# Mutations in a minibinder against a *Microbulbifer yueqingensis* proteinase

A tyrosine on one of the target's strands lies beneath the binder's first helix, with a leucine and a glutamate resting against it. The target is a predicted transglutaminase-like cysteine proteinase from *Microbulbifer yueqingensis*, possibly a single domain of it, and the binder has 79 residues. All structures and effects on binding come from computation, not experiment.

Target sequence: MGTCSFYRLCSCLGVLRQARGFGLPAVFCSLLATGMLWASREALLPAGLAENMSTRYGAGASERLHRWEAVVLGERGSHGAERLGSVNRFLNRMTFVSDREHWQLADYWATPAEFLATGAGDCEDYALAKLFSLYLAGTPLSRLRLMYVEALPQGEPHMVLLYTPEGGEPLVLDNLNGEILPASARTDLRPVYSFNGAGLWLNNQPGGEKPVPRYRGSRLWDNVVARMRREGFDL

Starting binder: MSKRQRFNVHAFIKLIEENLGDDEEKVEELKKAILEFMKNNPDIDDAEELVKAIYEIIKKIKPNEAEYLYEILKVMVLQ

Backbone model:
Amino acid sequence: MGTCSFYRLCSCLGVLRQARGFGLPAVFCSLLATGMLWASREALLPAGLAENMSTRYGAGASERLHRWEAVVLGERGSHGAERLGSVNRFLNRMTFVSDREHWQLADYWATPAEFLATGAGDCEDYALAKLFSLYLAGTPLSRLRLMYVEALPQGEPHMVLLYTPEGGEPLVLDNLNGEILPASARTDLRPVYSFNGAGLWLNNQPGGEKPVPRYRGSRLWDNVVARMRREGFDL
Amino acid sequence: MSKRQRFNVHAFIKLIEENLGDDEEKVEELKKAILEFMKNNPDIDDAEELVKAIYEIIKKIKPNEAEYLYEILKVMVLQ
């Protein structure tokens, strides 16, 4: 019984021995196939970016960038409220700091990688990072805009992300309010204009917006996109 | 409400900053000139007159951007 079962087991191992140039060809082929499937899955972070950011901004940069990567890749299989919620909650954990204090520049828009690497930024940095996180997760750019608003009652300048679903009202993602609400429910915000790489829309009247004809783009937007491409993102 | 009163000059200034930040000295000069004009001319009620006056300021300081900013200004003030 045992010796015959052992001889049959040896015959199975004999098949492995017949492939003895590789010793374990089935295991090797499985590992290669698994590795090939794993390698076919697109990584978000360009090679060397997390390391470069750690050199520039400190050891926490790589951790935040890898957590950001995990969130974005994890949301490629989702959509709608789940994706919006995950991205908004994650990025809202970053620290608010004014551009002058943080970048030592009066008007600097961080790339998502710079924002995550430092763990801090102002309202434009949050809104940009959310926009590109959703875009990299698979949300069409045509559904995403940065929106300049005045925060009432003081009228303080603020910037938020506007998401327009296929059906229903536009939604606001905001670093100052973690709840994702329709723009019509955010009565504390007065919309002034919104934009993305393709257009500029002005909000002169209640319930209306007007496209600017022959939109030429935004210098700050084009600069952020160019810097993201130099970081290695495919935009 | 008059079209003058609906003109959000501070939003227009913000758009200038975002679109024309490539010459910071000239951008600051333009922003200051527009704000000073609005402060010193509170009685201009005619929306077309207001738009044309601001356009002349833009042409003096940032002539290469004047037509583009004029289109934005017309939408903000006249529409």

Every residue numbered above 100 here belongs to the target, and the rest to the binder. The binder docks mainly through helices 1 and 4. Each trial is compared with the parent sequence, the best design up to that point.

## N19K/L20N

Binder residues N19 and L20 lie on helix 1, where N19 grazes the target's G217, S218 and R219, and L20 grazes R219. Together, the changes greatly decrease predicted affinity and are discarded. No reliable bound arrangement emerges. A lysine near R219 may be repelled, but the two mutations cannot be separated.

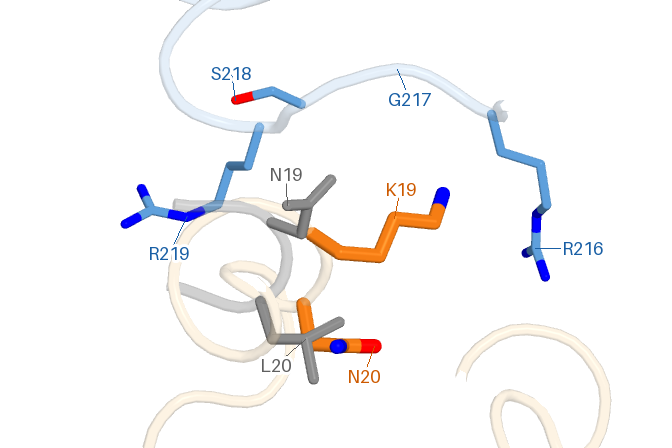
N19K/L20N beside target residues R216 to R219, with old side chains in gray, new ones in orange and the target's residues in blue. Each close-up shows one of several predicted models, with close polar atoms joined by dashes; some don't hold up in repeat predictions, and the text doesn't count them.

## N19Q

N19Q lengthens the amide that brushes G217 to R219 by one carbon. The substitution enhances predicted affinity and enters the parent sequence. Glutamine keeps those light contacts and also reaches Y215. The extra reach may help, although such faint contacts explain little.

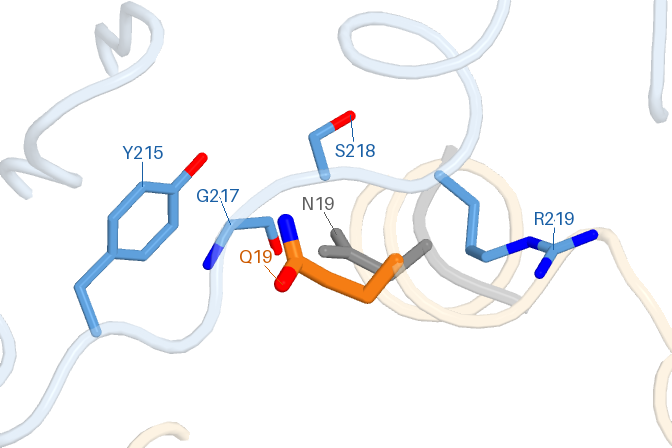
N19Q with target residues Y215, G217, S218 and R219.

## L15E/E18R

On helix 1, L15 rests on the target's Y193 and L200, while E18 lies against W109, F195 and L220 and forms a backbone hydrogen bond with S218. The pair appears to hurt modelled binding severely and is dropped. The variant has no dependable docking position. Placing a charge on a hydrophobic surface or bringing arginine near R219 could each be responsible.

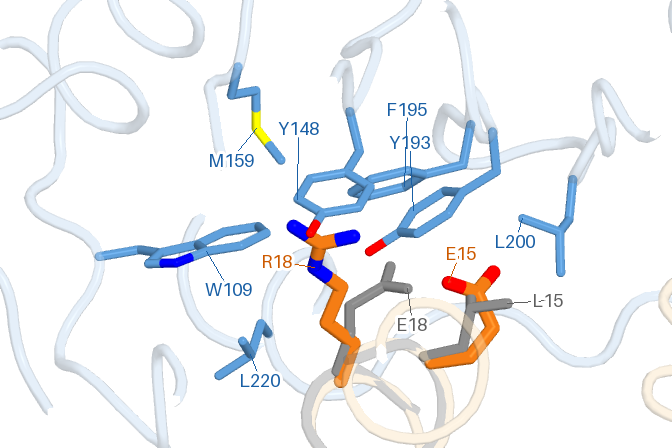
L15E/E18R laid onto the parent's pose, with target residues including W109, Y193, F195, L200 and L220.

## L15A

L15A trims the leucine covering Y193 and L200 to a methyl group. If tested, it is expected to fall behind the parent sequence, which stays. Alanine touches only Y193, and the binder shifts. A11 and Q19 gain hydrogen bonds, but N8 loses its bond to E150 and I72 leaves L200. The position probably needs a sizeable nonpolar side chain.

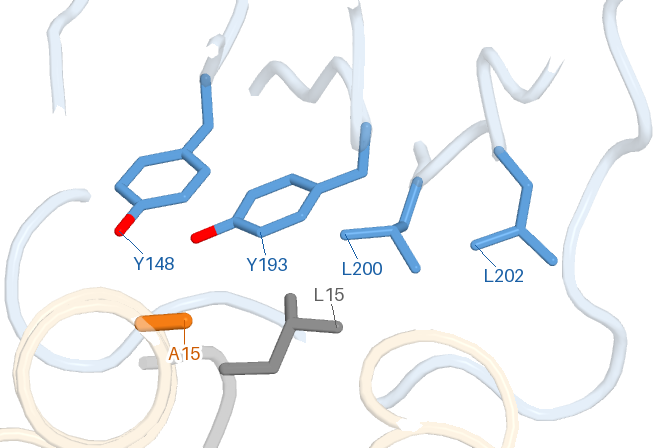
L15A with target residues Y148, Y193, L200 and L202.

## V9I

V9, on helix 1, has no lasting contact with the target. Changing it to isoleucine does not alter predicted affinity, and valine stays. Isoleucine also makes no consistent contact, so its extra methyl group presumably has nothing to bind.

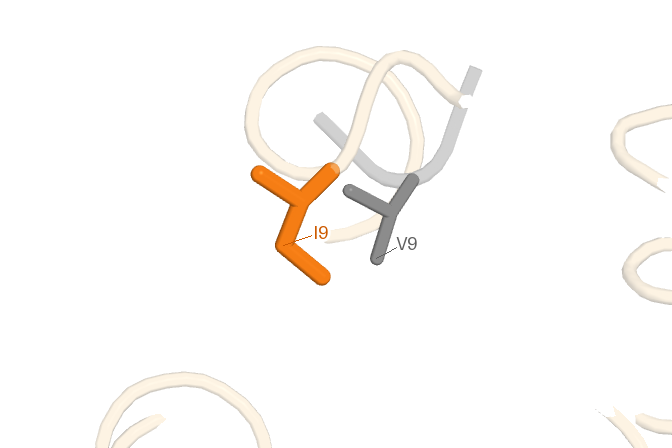
V9I, with no target residue near enough to draw.

## R6Q/Y68E

R6 on helix 1 leans on the target's Q205, and Y68 on helix 4 lies against Y215 and R216. The substitutions are neutral with respect to predicted affinity and are not kept. Q6 loses touch with the target, E68 only skims G217, and the salt bridge from the binder's E65 to R216 disappears. These contacts may be peripheral, or the mutations may offset each other.

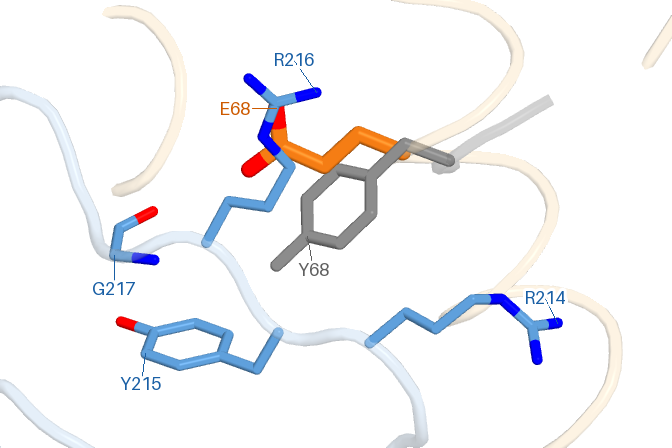
Y68E with target residues R214, Y215, R216 and G217.

## L20F

L20F puts an aromatic ring where leucine just reaches R219. It appears to weaken modelled binding, so leucine is retained. F20 finds no stable partner and the binder moves. Q19 gains contacts with F195 and Y215, but the N8–E150, L15–L200 and E65–R216 contacts are lost. The cost probably comes indirectly, through this reseating.

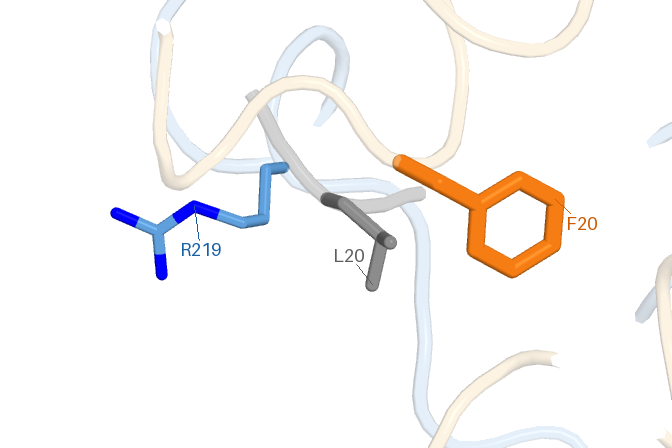
L20F with target residue R219.

## I13M

I13, on helix 1, makes no persistent contact with the target. The methionine variant is expected to come out level with the parent sequence and is set aside. M13 does not engage the target either, suggesting that a longer, flexible side chain offers little here.

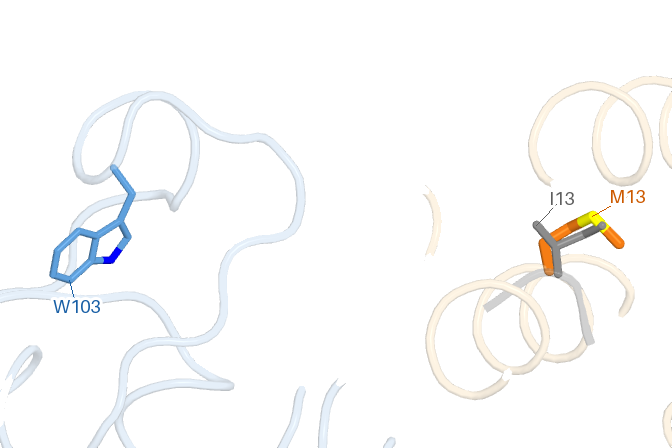
I13M with target residue W103.

## A11E

A11, on helix 1, lightly touches the target's Y148, V192 and Y193. Glutamate here sharply decreases predicted affinity and is not adopted. E11 forms a salt bridge with R190, hydrogen bonds to N204 and contacts V192, but it also sits near the negatively charged E150. The N8–E150 hydrogen bond and K14–E124 salt bridge are lost. Repulsion and crowding probably outweigh the new bonds.

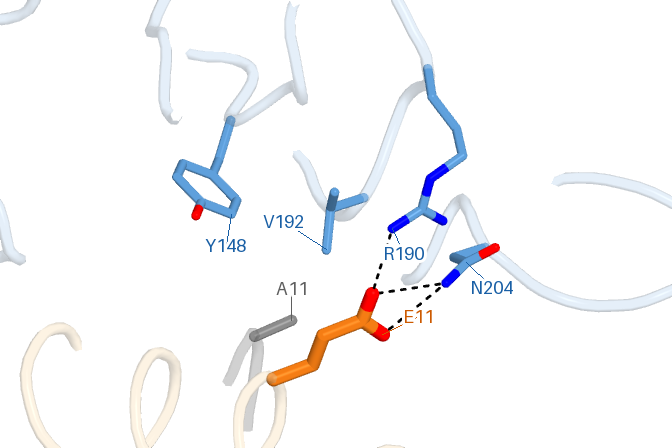
A11E with target residues Y148, R190, V192 and N204.

## Q19F

Q19F replaces the glutamine that skims Y215 and G217 to R219. The substitution leaves predicted affinity about the same, and glutamine remains. The ring settles against F195, L200 and S218. Its added hydrophobic contact may only compensate for losing the amide.

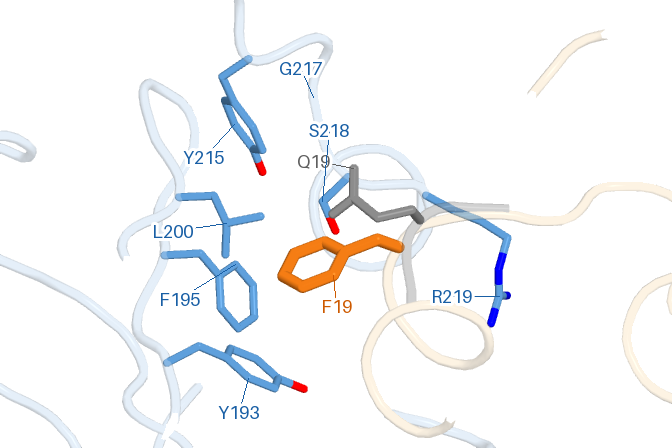
Q19F with target residues including F195, L200, Y215 and S218.

## M76H

On helix 4, M76 rests on the target's L202 and has a backbone hydrogen bond with N204. Histidine appears to hurt modelled binding badly, so methionine stays. H76 hardly reaches either residue. A rigid, polar ring probably cannot follow the leucine surface as a flexible, nonpolar chain does.

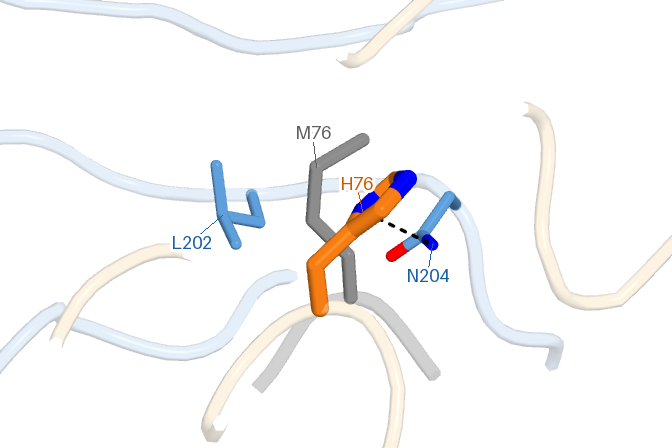
M76H with target residues L202 and N204.

## E18D/V75Y

E18 contacts W109, F195, L220 and S218, while V75 on helix 4 touches L202. The double mutant is expected to come out ahead and becomes the parent sequence. D18 keeps W109 and the backbone bond to S218, hydrogen bonds to Y193, and pairs its backbone with those of R219 and L220. Y75 spans L202 and K210, and L15 gains a backbone hydrogen bond with Y193. Either the shorter acid or the broader ring could account for the gain.

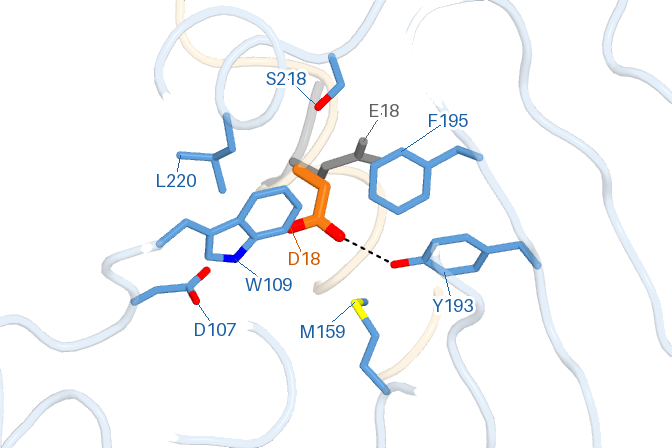
E18D with target residues including W109, Y193, F195, S218 and L220.

## H10N

H10, on helix 1, makes only glancing contact with Y148. Changing it to asparagine has no appreciable effect on predicted affinity, and the parent sequence is unchanged. N10 has no regular target partner, which suggests that the histidine's contact contributes little.

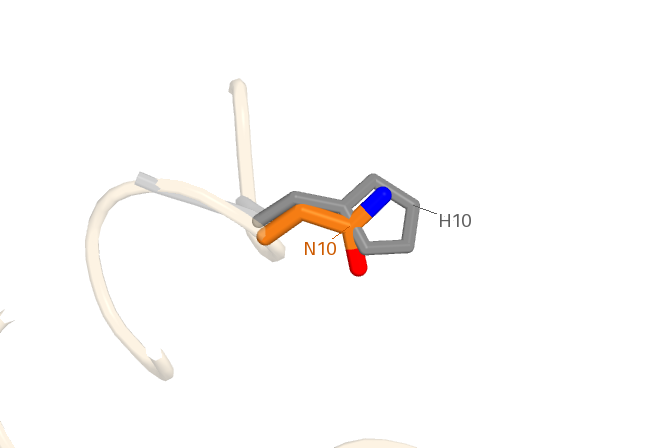
H10N, with no target residue close enough to show.

## K14L

K14, on helix 1, forms a salt bridge with the target's E124 and lays its side chain against Y148. The leucine substitution reduces predicted affinity and is not carried forward. L14 contacts W103 and Y148 but cannot pair with E124. The binder shifts, and both L15 and D18 lose their hydrogen bonds with Y193. New bonds from D18 to S218 and from Q19 to G217 apparently do not compensate.

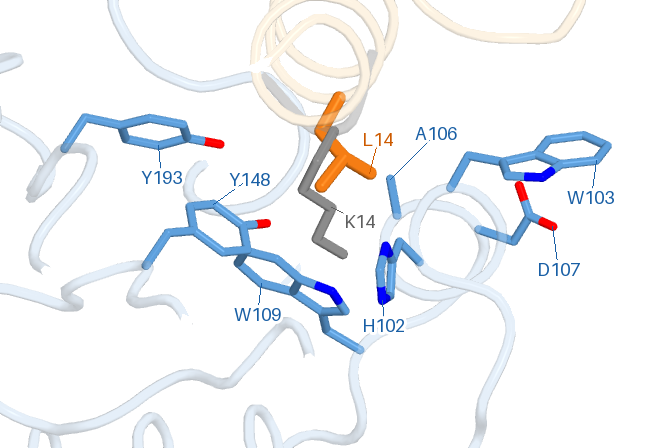
K14L with target residues including W103, W109, Y148 and Y193.

## K14I

K14I puts a β-branched side chain in place of the same lysine between E124 and Y148. It appears to weaken modelled binding greatly, and lysine stays. I14 touches only Y148, and the binder again shifts and loses both bonds with Y193. The two variants suggest that lysine's charge and reach help seat the helix. Isoleucine may fare worse because it misses W103 and is less suited to a helix.

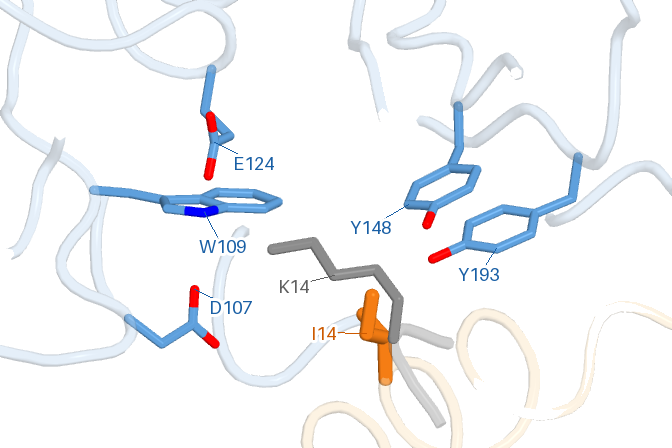
K14I with target residues D107, W109, E124, Y148 and Y193.

## N8M

N8, early in helix 1, hydrogen bonds to the target's E150. The methionine variant is expected to come out far ahead and becomes the parent sequence. M8 lies against V192, and the binder repositions. K3 now hydrogen bonds to the backbone of Q154, and R4 forms a salt bridge with E150 despite approaching the positive R190. The L15 and D18 bonds to Y193 are lost, as is D18's backbone pairing with L220. The gain probably reflects new hydrophobic contact plus better engagement of the start of the helix.

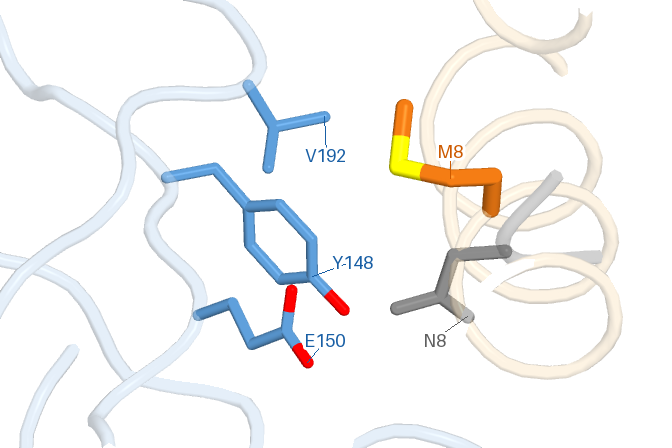
N8M with target residues Y148, E150 and V192.

## Q19F/Q79N

In the current parent, Q19 rests on F195 and L200 and hydrogen bonds to Y215, while the terminal Q79 grazes N204. The changes leave predicted affinity essentially unaltered and are not kept. F19 contacts Y193, F195, L200, Y215 and S218, and N79 still just reaches N204. However, the bond to Y215, the K14–E124 salt bridge and L20's contacts with L200 and Y215 are lost. Gains and losses plausibly cancel.

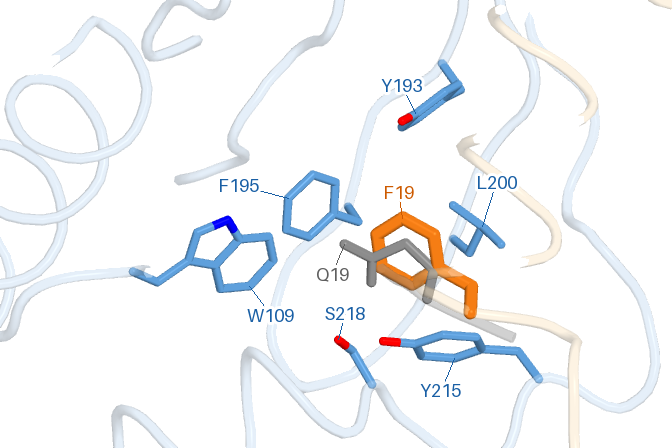
Q19F with target residues W109, Y193, F195, L200, Y215 and S218.

## The final design and what the target favors

The best design carries N8M/E18D/N19Q/V75Y. It is predicted to bind far better than the starting design, with a confidently modelled interface.

Final binder: MSKRQRFMVHAFIKLIEDQLGDDEEKVEELKKAILEFMKNNPDIDDAEELVKAIYEIIKKIKPNEAEYLYEILKYMVLQ

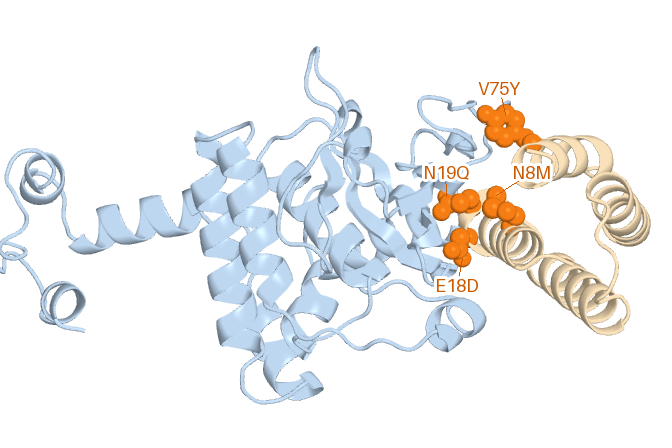
The final complex, with the target in pale blue, the binder in pale orange and side chains that differ from the start as orange spheres.

The predictions favor nonpolar side chains over the target's strands: methionine at binder position 8 against V192, leucine at 15 against Y193 and L200, and methionine at 76 against L202. F7 and I72 extend this surface, although neither was varied. Small alanine suits position 11, beside Y148.

Around these residues, the models favor lysine at 14 for E124 and glutamine at 19 near Y215, where phenylalanine adds contacts without a net gain. Aspartate at 18, against W109 and L220, and tyrosine at 75, across L202, N204 and K210, are supported only as a pair. Positions 9, 10 and 13 tolerate the changes tried, as do 6 and 68 together.

The predictions argue against glutamate at 11, leucine or isoleucine at 14, alanine at 15, phenylalanine at 20 and histidine at 76, and against the combinations L15E/E18R and N19K/L20N. They favor judging each mutation by the whole interface, since a new salt bridge or ring contact can displace as much as it adds, or more.